The target was a bacterial creatininase family protein.

Target sequence: MNIKEMNWQQVEDYLRNEDRAILPLGCTEQHAYLSLNTDAILAEKLAQDCASDLNIAVFPVVNYGVTPAFSAYPGTISLRVETLVNIIRDILDGLKKSGFKRIIILNGHGGNSAARMFVQEWLMDNPSMKVKWHDWWEAPKVWQKVEEIDPDANHASWMENFPWTRIANLNLPKVKKEMLNSKIPDQISPKEVREYLGDGSYGGAYYKDDSLMAELWQIAIEEARALLTDNWDK

Starting minibinder sequence: FFFLFSGYDPGMSDEELEAFFEEKLRAFIQSFKGKLDAAEAYHQAKQQLELFFAANPELTAKQEKVGYRIARKEALKI

Structure prediction before any mutation:
């Protein structure tokens, strides 16, 4: 159930018999030839798709995340770590106040990891609450399928190229980019990062057939859906 | 205070490091069998790996990927 399509009275009725909610997290950052909003588009759509048959509330995606290293690419907007933590705190406090008790944070962006550590601290102060954190793109079943399709997969590669993340009327490179085998050093400037990466891809093919991407998406749905149904009391 | 990766030696070869990760992560992740699903068990292992890598910055990106790959493999077995 999409919160963007509900009013407060419908949420009140929902909370009579259900206390689960999904909070999708994304980012606005360079993704080479893909949408600047790729992480948010993927996290929001996955949350909606995994919740649809369960009638679980999906809150609006957080469209901005922490991505300072990519700030030399126009359109990349990084939150400060403290700002993201405060956004998550305020949302979790509001969810608790409304009567939600079991929260899935469905994360689409690796740079949001600072907020993950904060959630453990928040739970220390809010023992009646349960929060699960899910980094969908690297989870075991999704990643197993990625490796079956093509193990050369990373940021802005074919594994993020779905019909809903594509930009129309672009000619994507047909030759795959050499995989990035080293970490980007923390000490280099965003300008140096752009000089190093060029188009922003970490390597791999830029696209795969939609049938393969549909198979991958179905596994992502099933893996995320299990977190909604299983092991809340363990 | 207890460390999952006790016995790590920076002088380990890549083969020794892989065997070390297999030993430690297998035991840790198997302890969640019947309690957590694969994605949840992986999440627990990922947190331990992140702490370990922060404490051992000489490890390369390739060596870190071995740790995550093994954690995923072991998580899928539960």
């Amino acid at each position: 159930m999409n919160i963007k399509e509900m009013n407060w009275q419908q949420v009140e009725d929902y909370l009579r018999n259900e206390d689960r909610a999904i909070l999708p997290l994304g980012c606005t950052e360079q993704h080479a030839y893909l949408s600047l909003n790729t992480d948010a588009i993927l996290a929001e759509k996955l949350a909606q798709d995994c919740a649809s048959d369960l009638n679980i509330a999906v809150f609006p995606v957080v469209n901005y995340g922490v991505t300072p290293a990519f700030s030399a690419y126009p359109g990349t907007i990084s939150l400060r770590v403290e700002t993201l933590v405060n956004i998550i705190r305020d949302i979790l406090d509001g969810l608790k106040k409304s009567g939600f008790k079991r929260i899935i944070i469905l994360n689409g962006h690796g740079g949001n990891s600072a907020a993950r550590m904060f959630v453990q601290e928040w739970l220390m102060d809010n023992p009646s609450m349960k929060v699960k954190w899910h980094d969908w793109w690297e989870a075991p079943k999704v990643w197993q399928k990625v490796e079956e399709i093509d193990p050369d997969a990373n940021h802005a590669s074919w594994m993020e190229n779905f019909p809903w993340t594509r930009i129309a009327n672009l000619n994507l490179p047909k030759v795959k980019k050499e995989m990035l085998n080293s970490k980007i050093p923390d000490q280099i400037s965003p300008k140096e990062v752009r000089e190093y990466l060029g188009d922003g891809s970490y390597g791999g093919a830029y696209y795969k057939d939609d049938s393969l991407m549909a198979e991958l998406w179905q596994i992502a749905i099933e893996e995320a859906r299990a977190l909604l149904t299983d092991n809340w009391d363990k | 205070f207890f460390f999952l990766f006790s016995g790590y030696d920076p002088g380990m070869s890549d083969e020794e490091l892989e065997a070390f990760f297999e030993e430690k992560l297998r035991a840790f992740i198997q302890s969640f069998k019947g309690k957590l699903d694969a994605a949840e068990a992986y999440h627990q292992a990922k947190q331990q790996l992140e702490l370990f890598f922060a404490a051992n910055p000489e490890l390369t990106a390739k060596q870190e990927k071995v740790g995550y790959r093994i954690a995923r493999k072991e998580a899928l077995k539960i």

The structures and effects described here were computed with a structural model, so they are plausible predictions that no experiment has checked.

The first design made the binder mutations Tyr42Leu/Leu76Glu, and predicted binding was far weaker than for the starting baseline. Tyr42, on the binder's second helix, had rested against target Glu138 and Pro140, while Leu76, on its third helix, had touched target Pro140, Lys141 and Gln144. The mutant could not be placed reliably. Removing an aromatic ring and adding a charge may both have spoiled the packing around the nonpolar proline.

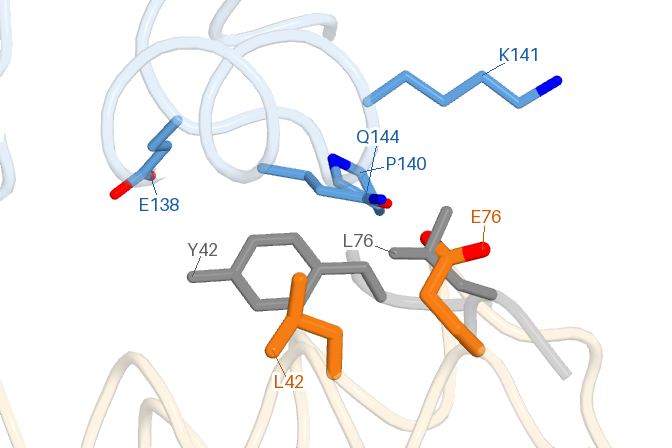
Tyr42Leu/Leu76Glu near target Glu138, Pro140, Lys141 and Gln144, with old side chains gray, new ones orange and target residues blue. Each close-up shows one of several predicted models, with close polar atoms joined by dashes; the description keeps to bonds found in a majority of the models.

Lys35Thr/Glu50Lys was predicted to be strongly deleterious. The binder's loop residue Lys35 had only grazed target Asn231 and Lys234, whereas Glu50, on the second helix, had formed a salt bridge with target Arg116. No convincing complex emerged, perhaps because the charge reversal turned that attraction into repulsion.

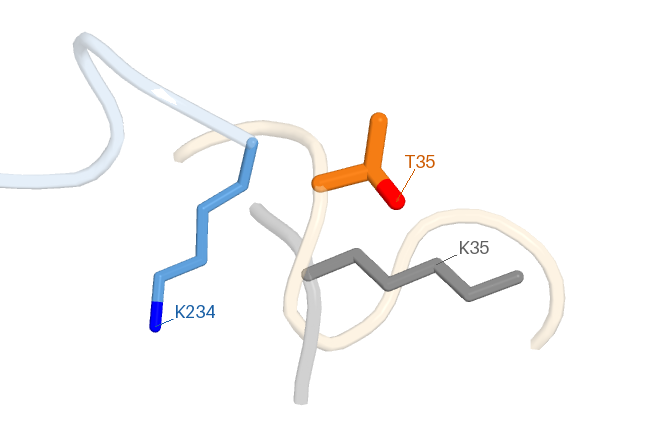
Lys35Thr beside target Lys234.

Lys46Asn/Leu76Asn was predicted to impair binding severely. From the binder's second helix, Lys46 had made salt bridges to target Asp135 and Glu138. The new contacts were uncertain, but a short, neutral asparagine cannot replace those charge pairs, and at position 76 it probably suited target Pro140 less well than leucine.

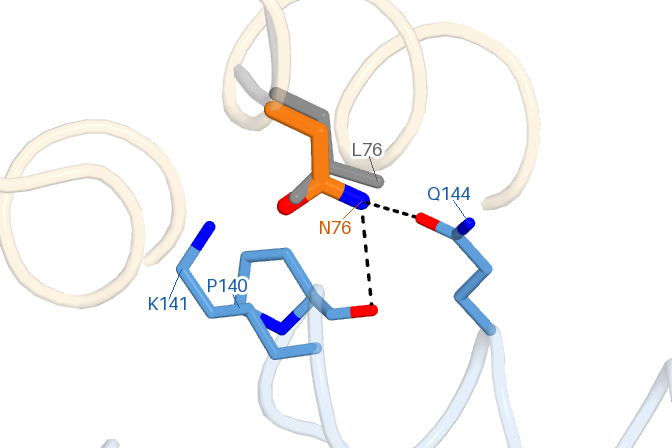
Leu76Asn with target Pro140, Lys141 and Gln144.

With Glu40Ile/Arg72Lys, predicted binding was much weaker. Glu40, on the binder's second helix, had paired with target Lys132, hydrogen-bonded to Asn231 and touched Leu227. Arg72, on its third helix, had held both the side chain and backbone of target Glu138 while lying against Pro140 and Trp143. Isoleucine has no polar group, and lysine lacks arginine's flat, hydrogen-bonding head, so either could explain why the binder found no clear position.

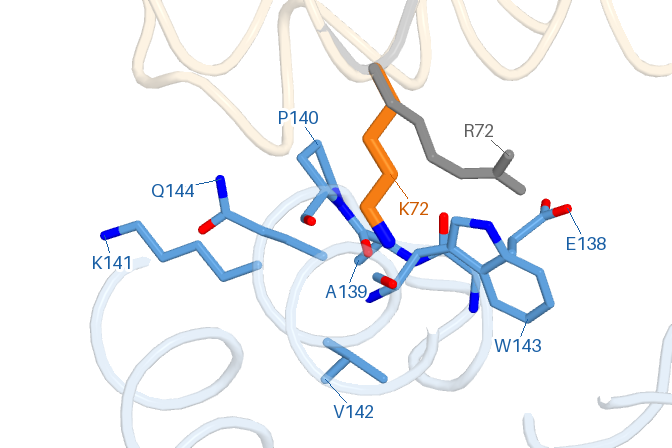
Arg72Lys laid onto the baseline's pose, near target Glu138, Pro140 and Trp143.

Ala39Val/Gly67Ala was predicted to be neutral, and the baseline stayed. On the binder's second helix, valine kept alanine's contact with target Glu223 and also reached His134 and Leu227. Position 67, on the third helix, made no lasting target contact in either form, and binder Ala61 lost touch with target Ser182. The extra packing brought no apparent net gain.

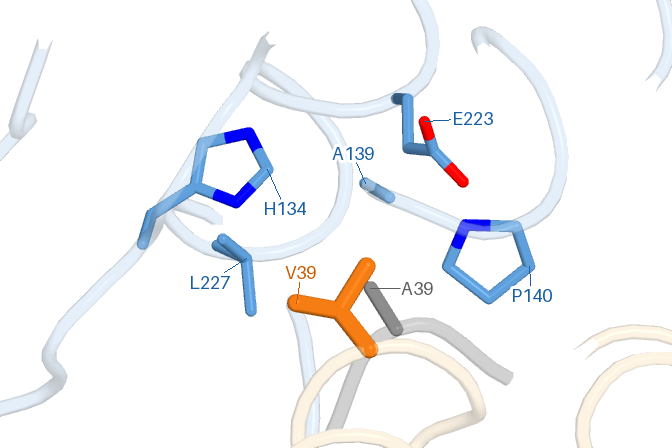
Ala39Val among target His134, Glu223 and Leu227.

Asp37Asn/Ala39Ser was predicted to improve binding and became the baseline. The binder's loop residue Asp37 had sat close to another negative charge, target Asp230; asparagine, similar in shape but neutral, hydrogen-bonded to it instead. Where Ala39 had leaned on target Glu223, serine formed a hydrogen bond with target His134. Binder His43 also gained a bond to the backbone of target Trp133, while losing its packing against Arg116. Relieved repulsion and better polar pairing plausibly helped, though the two mutations were not tested apart.

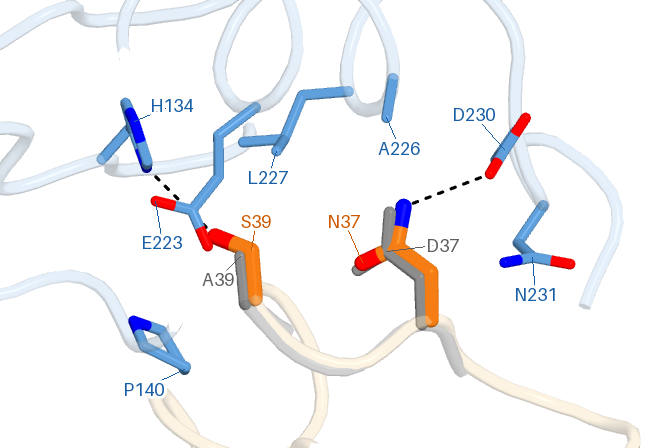
Asp37Asn/Ala39Ser with target His134, Glu223 and Asp230.

Against this baseline, Asn37Phe/Glu40Ser was predicted to be highly deleterious. The original pair had engaged target Asp230, Lys132 and Asn231, and the mutant had no dependable placement. Phenylalanine's ring cannot supply asparagine's hydrogen bond, and serine has neither the charge nor the reach of glutamate.

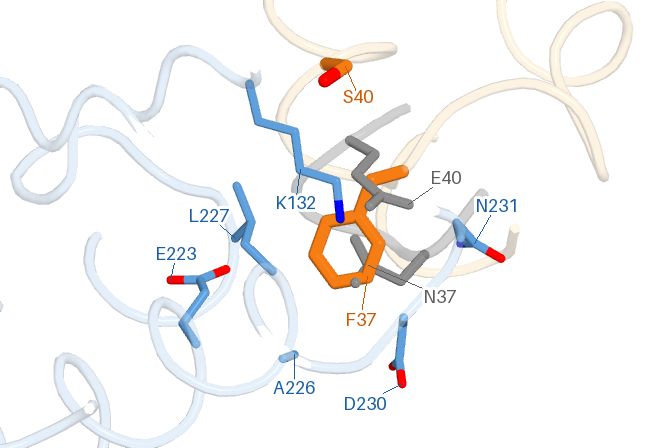
Asn37Phe/Glu40Ser near target Lys132, Asp230 and Asn231.

Predicted binding was also far weaker for Glu40Thr/Glu50Ala. These mutations removed the binder's acidic partners for target Lys132 and Arg116. Losing both salt bridges at once may have been too costly, although the modelled complex was too uncertain to show new contacts.

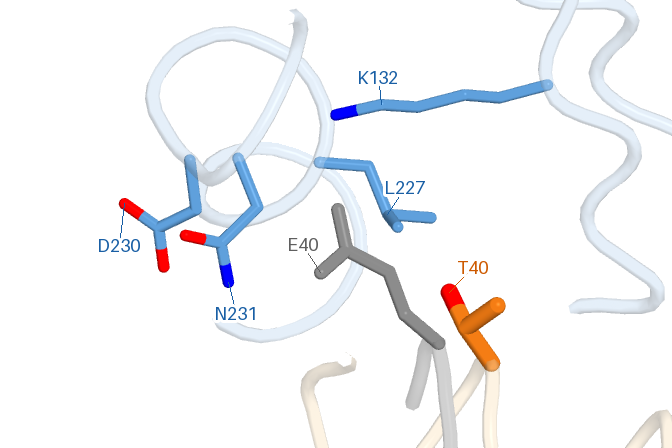
Glu40Thr beside target Lys132, Leu227 and Asn231.

Glu40Arg/Lys46Ile was predicted to impair binding greatly. It put a positive charge where the binder had paired with target Lys132, and a hydrocarbon where it had paired with target Asp135 and Glu138. No trustworthy arrangement resulted, consistent with a surface that favors complementary charges.

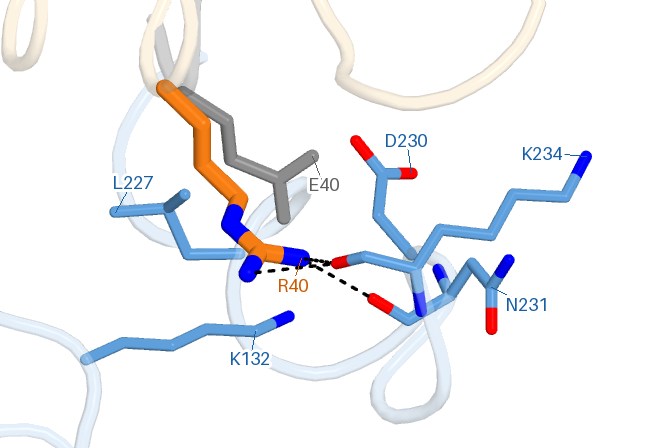
Glu40Arg with target Lys132, Asn231 and Lys234.

For Asn37His/Glu40Met, the prediction was again much weaker binding, and the binder's position was unresolved. Methionine is long like glutamate but cannot form the salt bridge to target Lys132. Histidine can donate a hydrogen bond, yet its ring may have fitted beside target Asp230 less well than asparagine.

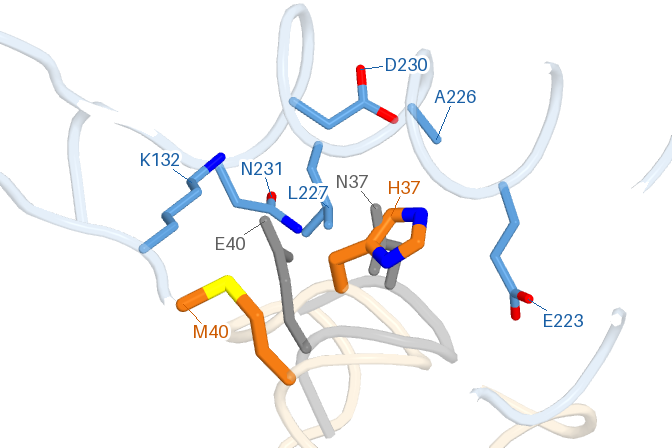
Asn37His/Glu40Met near target Lys132, Asp230 and Asn231.

His43Gln/Gln44Glu was predicted to be beneficial, and both mutations, on the binder's second helix, were carried forward. His43 had lain against target Trp133 and bonded to its backbone. Gln43 touched target Trp133 and Asp135, and its own backbone hydrogen-bonded to target Arg116. Position 44, previously without a steady partner, now just brushed that arginine, where a negative charge may have been welcome.

Elsewhere, binder Tyr42 and Gln47 gained hydrogen bonds to target Glu138 and Gln120, respectively, while binder Arg72 lost some packing against that glutamate. Target Arg116 was no longer near the like charge of binder Lys46, and it lost its salt bridge with binder Glu50, which therefore seemed dispensable here. The benefit may have come from this wider readjustment.

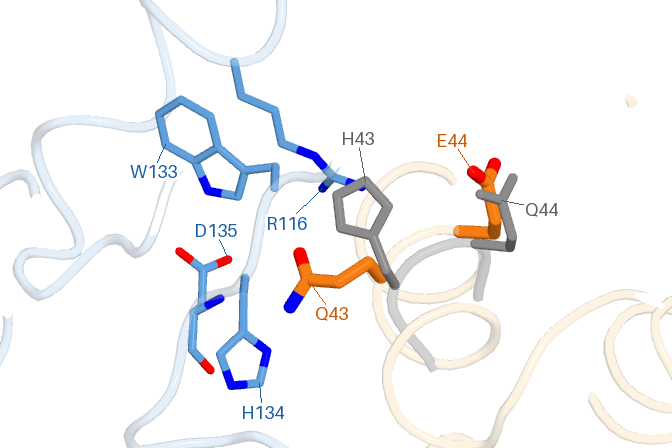
His43Gln/Gln44Glu with target Arg116, Trp133 and Asp135.

Glu40Ser/Arg72Ile made predicted binding far weaker, with no reliable complex to inspect. Serine gave up the charge that had paired with target Lys132. Isoleucine could in principle pack against target Pro140 and Trp143, but its side chain could make neither of arginine's polar links to Glu138.

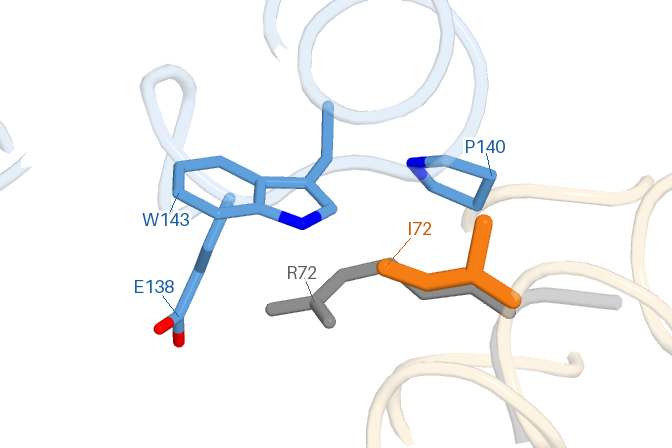
Arg72Ile beside target Glu138, Pro140 and Trp143.

Phe52Leu/Tyr68Lys gave stronger predicted binding and became the baseline. On the binder's third helix, Tyr68 had made no consistent target contact, whereas lysine formed a salt bridge with target Glu138, joining binder Lys46 and Arg72 around that acid. Position 52, on the second helix, had no regular target partner before or after, and binder Gln47 lost its bond to target Gln120. The new charge pair was the most visible explanation, but an indirect contribution from Leu52 could not be excluded.

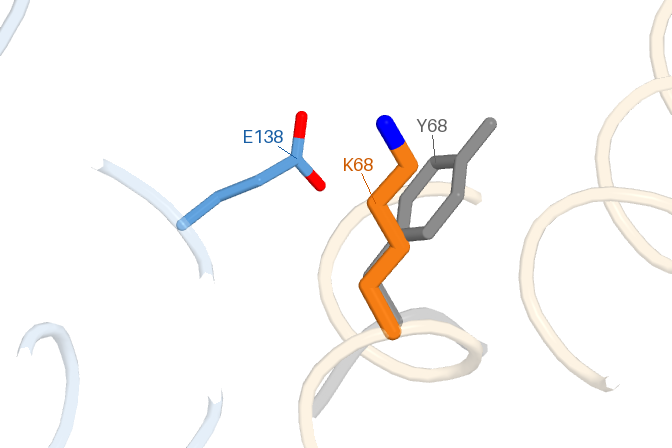
Tyr68Lys with target Glu138.

Glu40Tyr/Arg72Leu was predicted to be severely deleterious. Uncharged side chains replaced the binder's salt-bridge partners for target Lys132 and Glu138, and no credible binding mode appeared. Bulk and hydrophobic surface apparently could not stand in for those polar interactions.

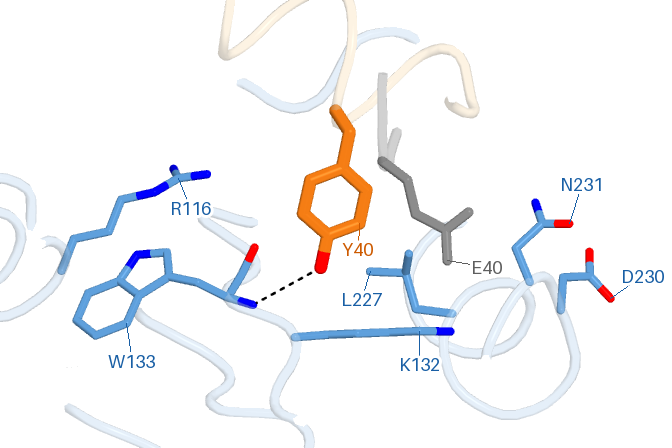
Glu40Tyr near target Lys132, Leu227 and Asn231.

Asn37Ser/Gln43His was predicted to impair binding sharply, although this complex could still be modelled. The shorter Ser37 lost the hydrogen bond to target Asp230 and only skimmed Leu227 and Asn231. Binder His43 kept its contacts with target Arg116 but traded Trp133 for His134 and Asp135, bonding to the latter's backbone. Binder Ser39 stopped packing against target Glu223, and binder Tyr42 lost its bond to target Glu138. Together, these losses seemingly outweighed histidine's new contacts.

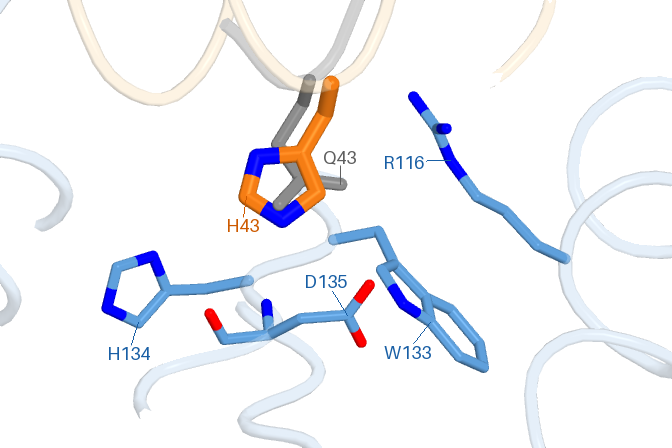
Gln43His among target Arg116, Trp133, His134 and Asp135.

With Asn37Thr/Gln47Asn, predicted binding was weaker. Binder Thr37 touched target Asp230 without asparagine's hydrogen bond. On the second helix, Asn47 kept glutamine's packing against target Arg116 and added a hydrogen bond, but the backbone of binder Gln43 lost its own bond to that arginine. The exchange appeared unfavorable overall.

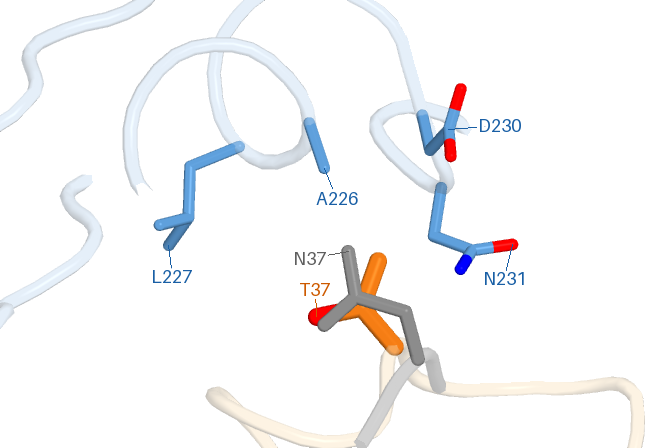
Asn37Thr beside target Ala226, Leu227, Asp230 and Asn231.

Tyr42Leu/Ala75Phe was predicted to be strongly deleterious, and its placement was uncertain. Leucine lacked both the hydroxyl that had bonded to target Glu138 and the ring that had covered Pro140. Ala75, on the binder's third helix, had only lightly met that proline, and the much larger phenylalanine may have crowded it.

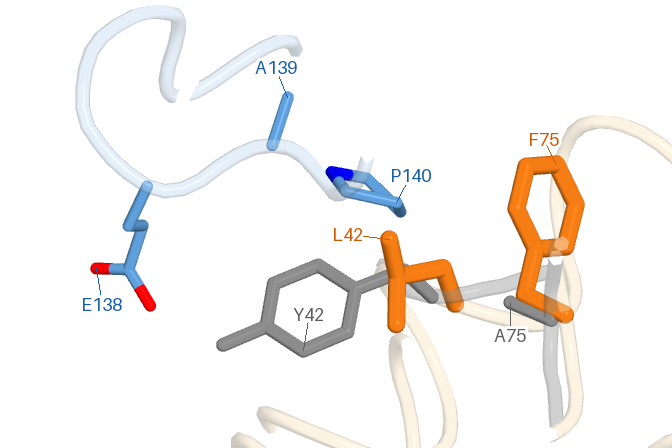
Tyr42Leu/Ala75Phe laid onto the baseline's pose, with target Glu138, Ala139 and Pro140.

The best design overall carried Asp37Asn/Ala39Ser/His43Gln/Gln44Glu/Phe52Leu/Tyr68Lys. Its predicted binding was far stronger than at the start, and its interface was modelled with confidence.

Final sequence: FFFLFSGYDPGMSDEELEAFFEEKLRAFIQSFKGKLNASEAYQEAKQQLELLFAANPELTAKQEKVGKRIARKEALKI

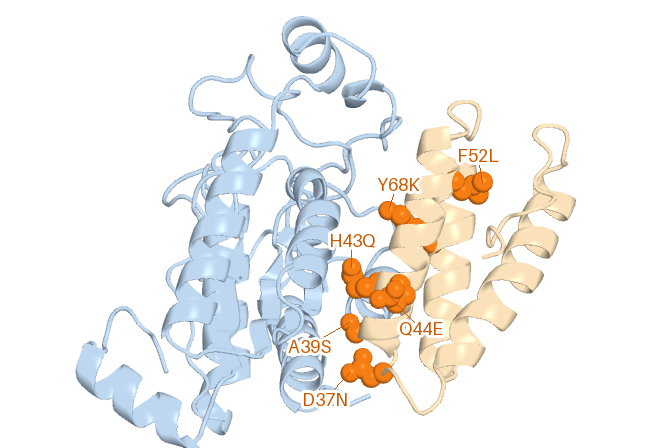
The whole final complex, with the target pale blue, the binder pale orange and side chains that differ from the start as orange spheres.

Taken together, the predictions favored a binder that matched this target's charges and hydrogen-bonding groups. Around target Glu138, that meant positive side chains at binder positions 46, 68 and 72 and a tyrosine at 42, with binder Tyr42, Arg72 and Leu76 covering target Pro140. They also favored a neutral asparagine at 37 facing target Asp230, a small hydroxyl side chain at 39 by target His134, and glutamate at 40 for target Lys132 and Asn231. Glutamines at binder positions 43 and 47, with glutamate at 44, suited the region around target Arg116. Binder Glu64 and the backbones of Pro57 and Leu59 held target Lys183, though these positions were never varied.

The predictions disfavored designs that removed Glu40, Tyr42, Lys46 or Arg72, replaced Asn37, made Leu76 polar, or set like charges face to face. Because every mutation came with a partner, each of these single-position preferences remained an inference.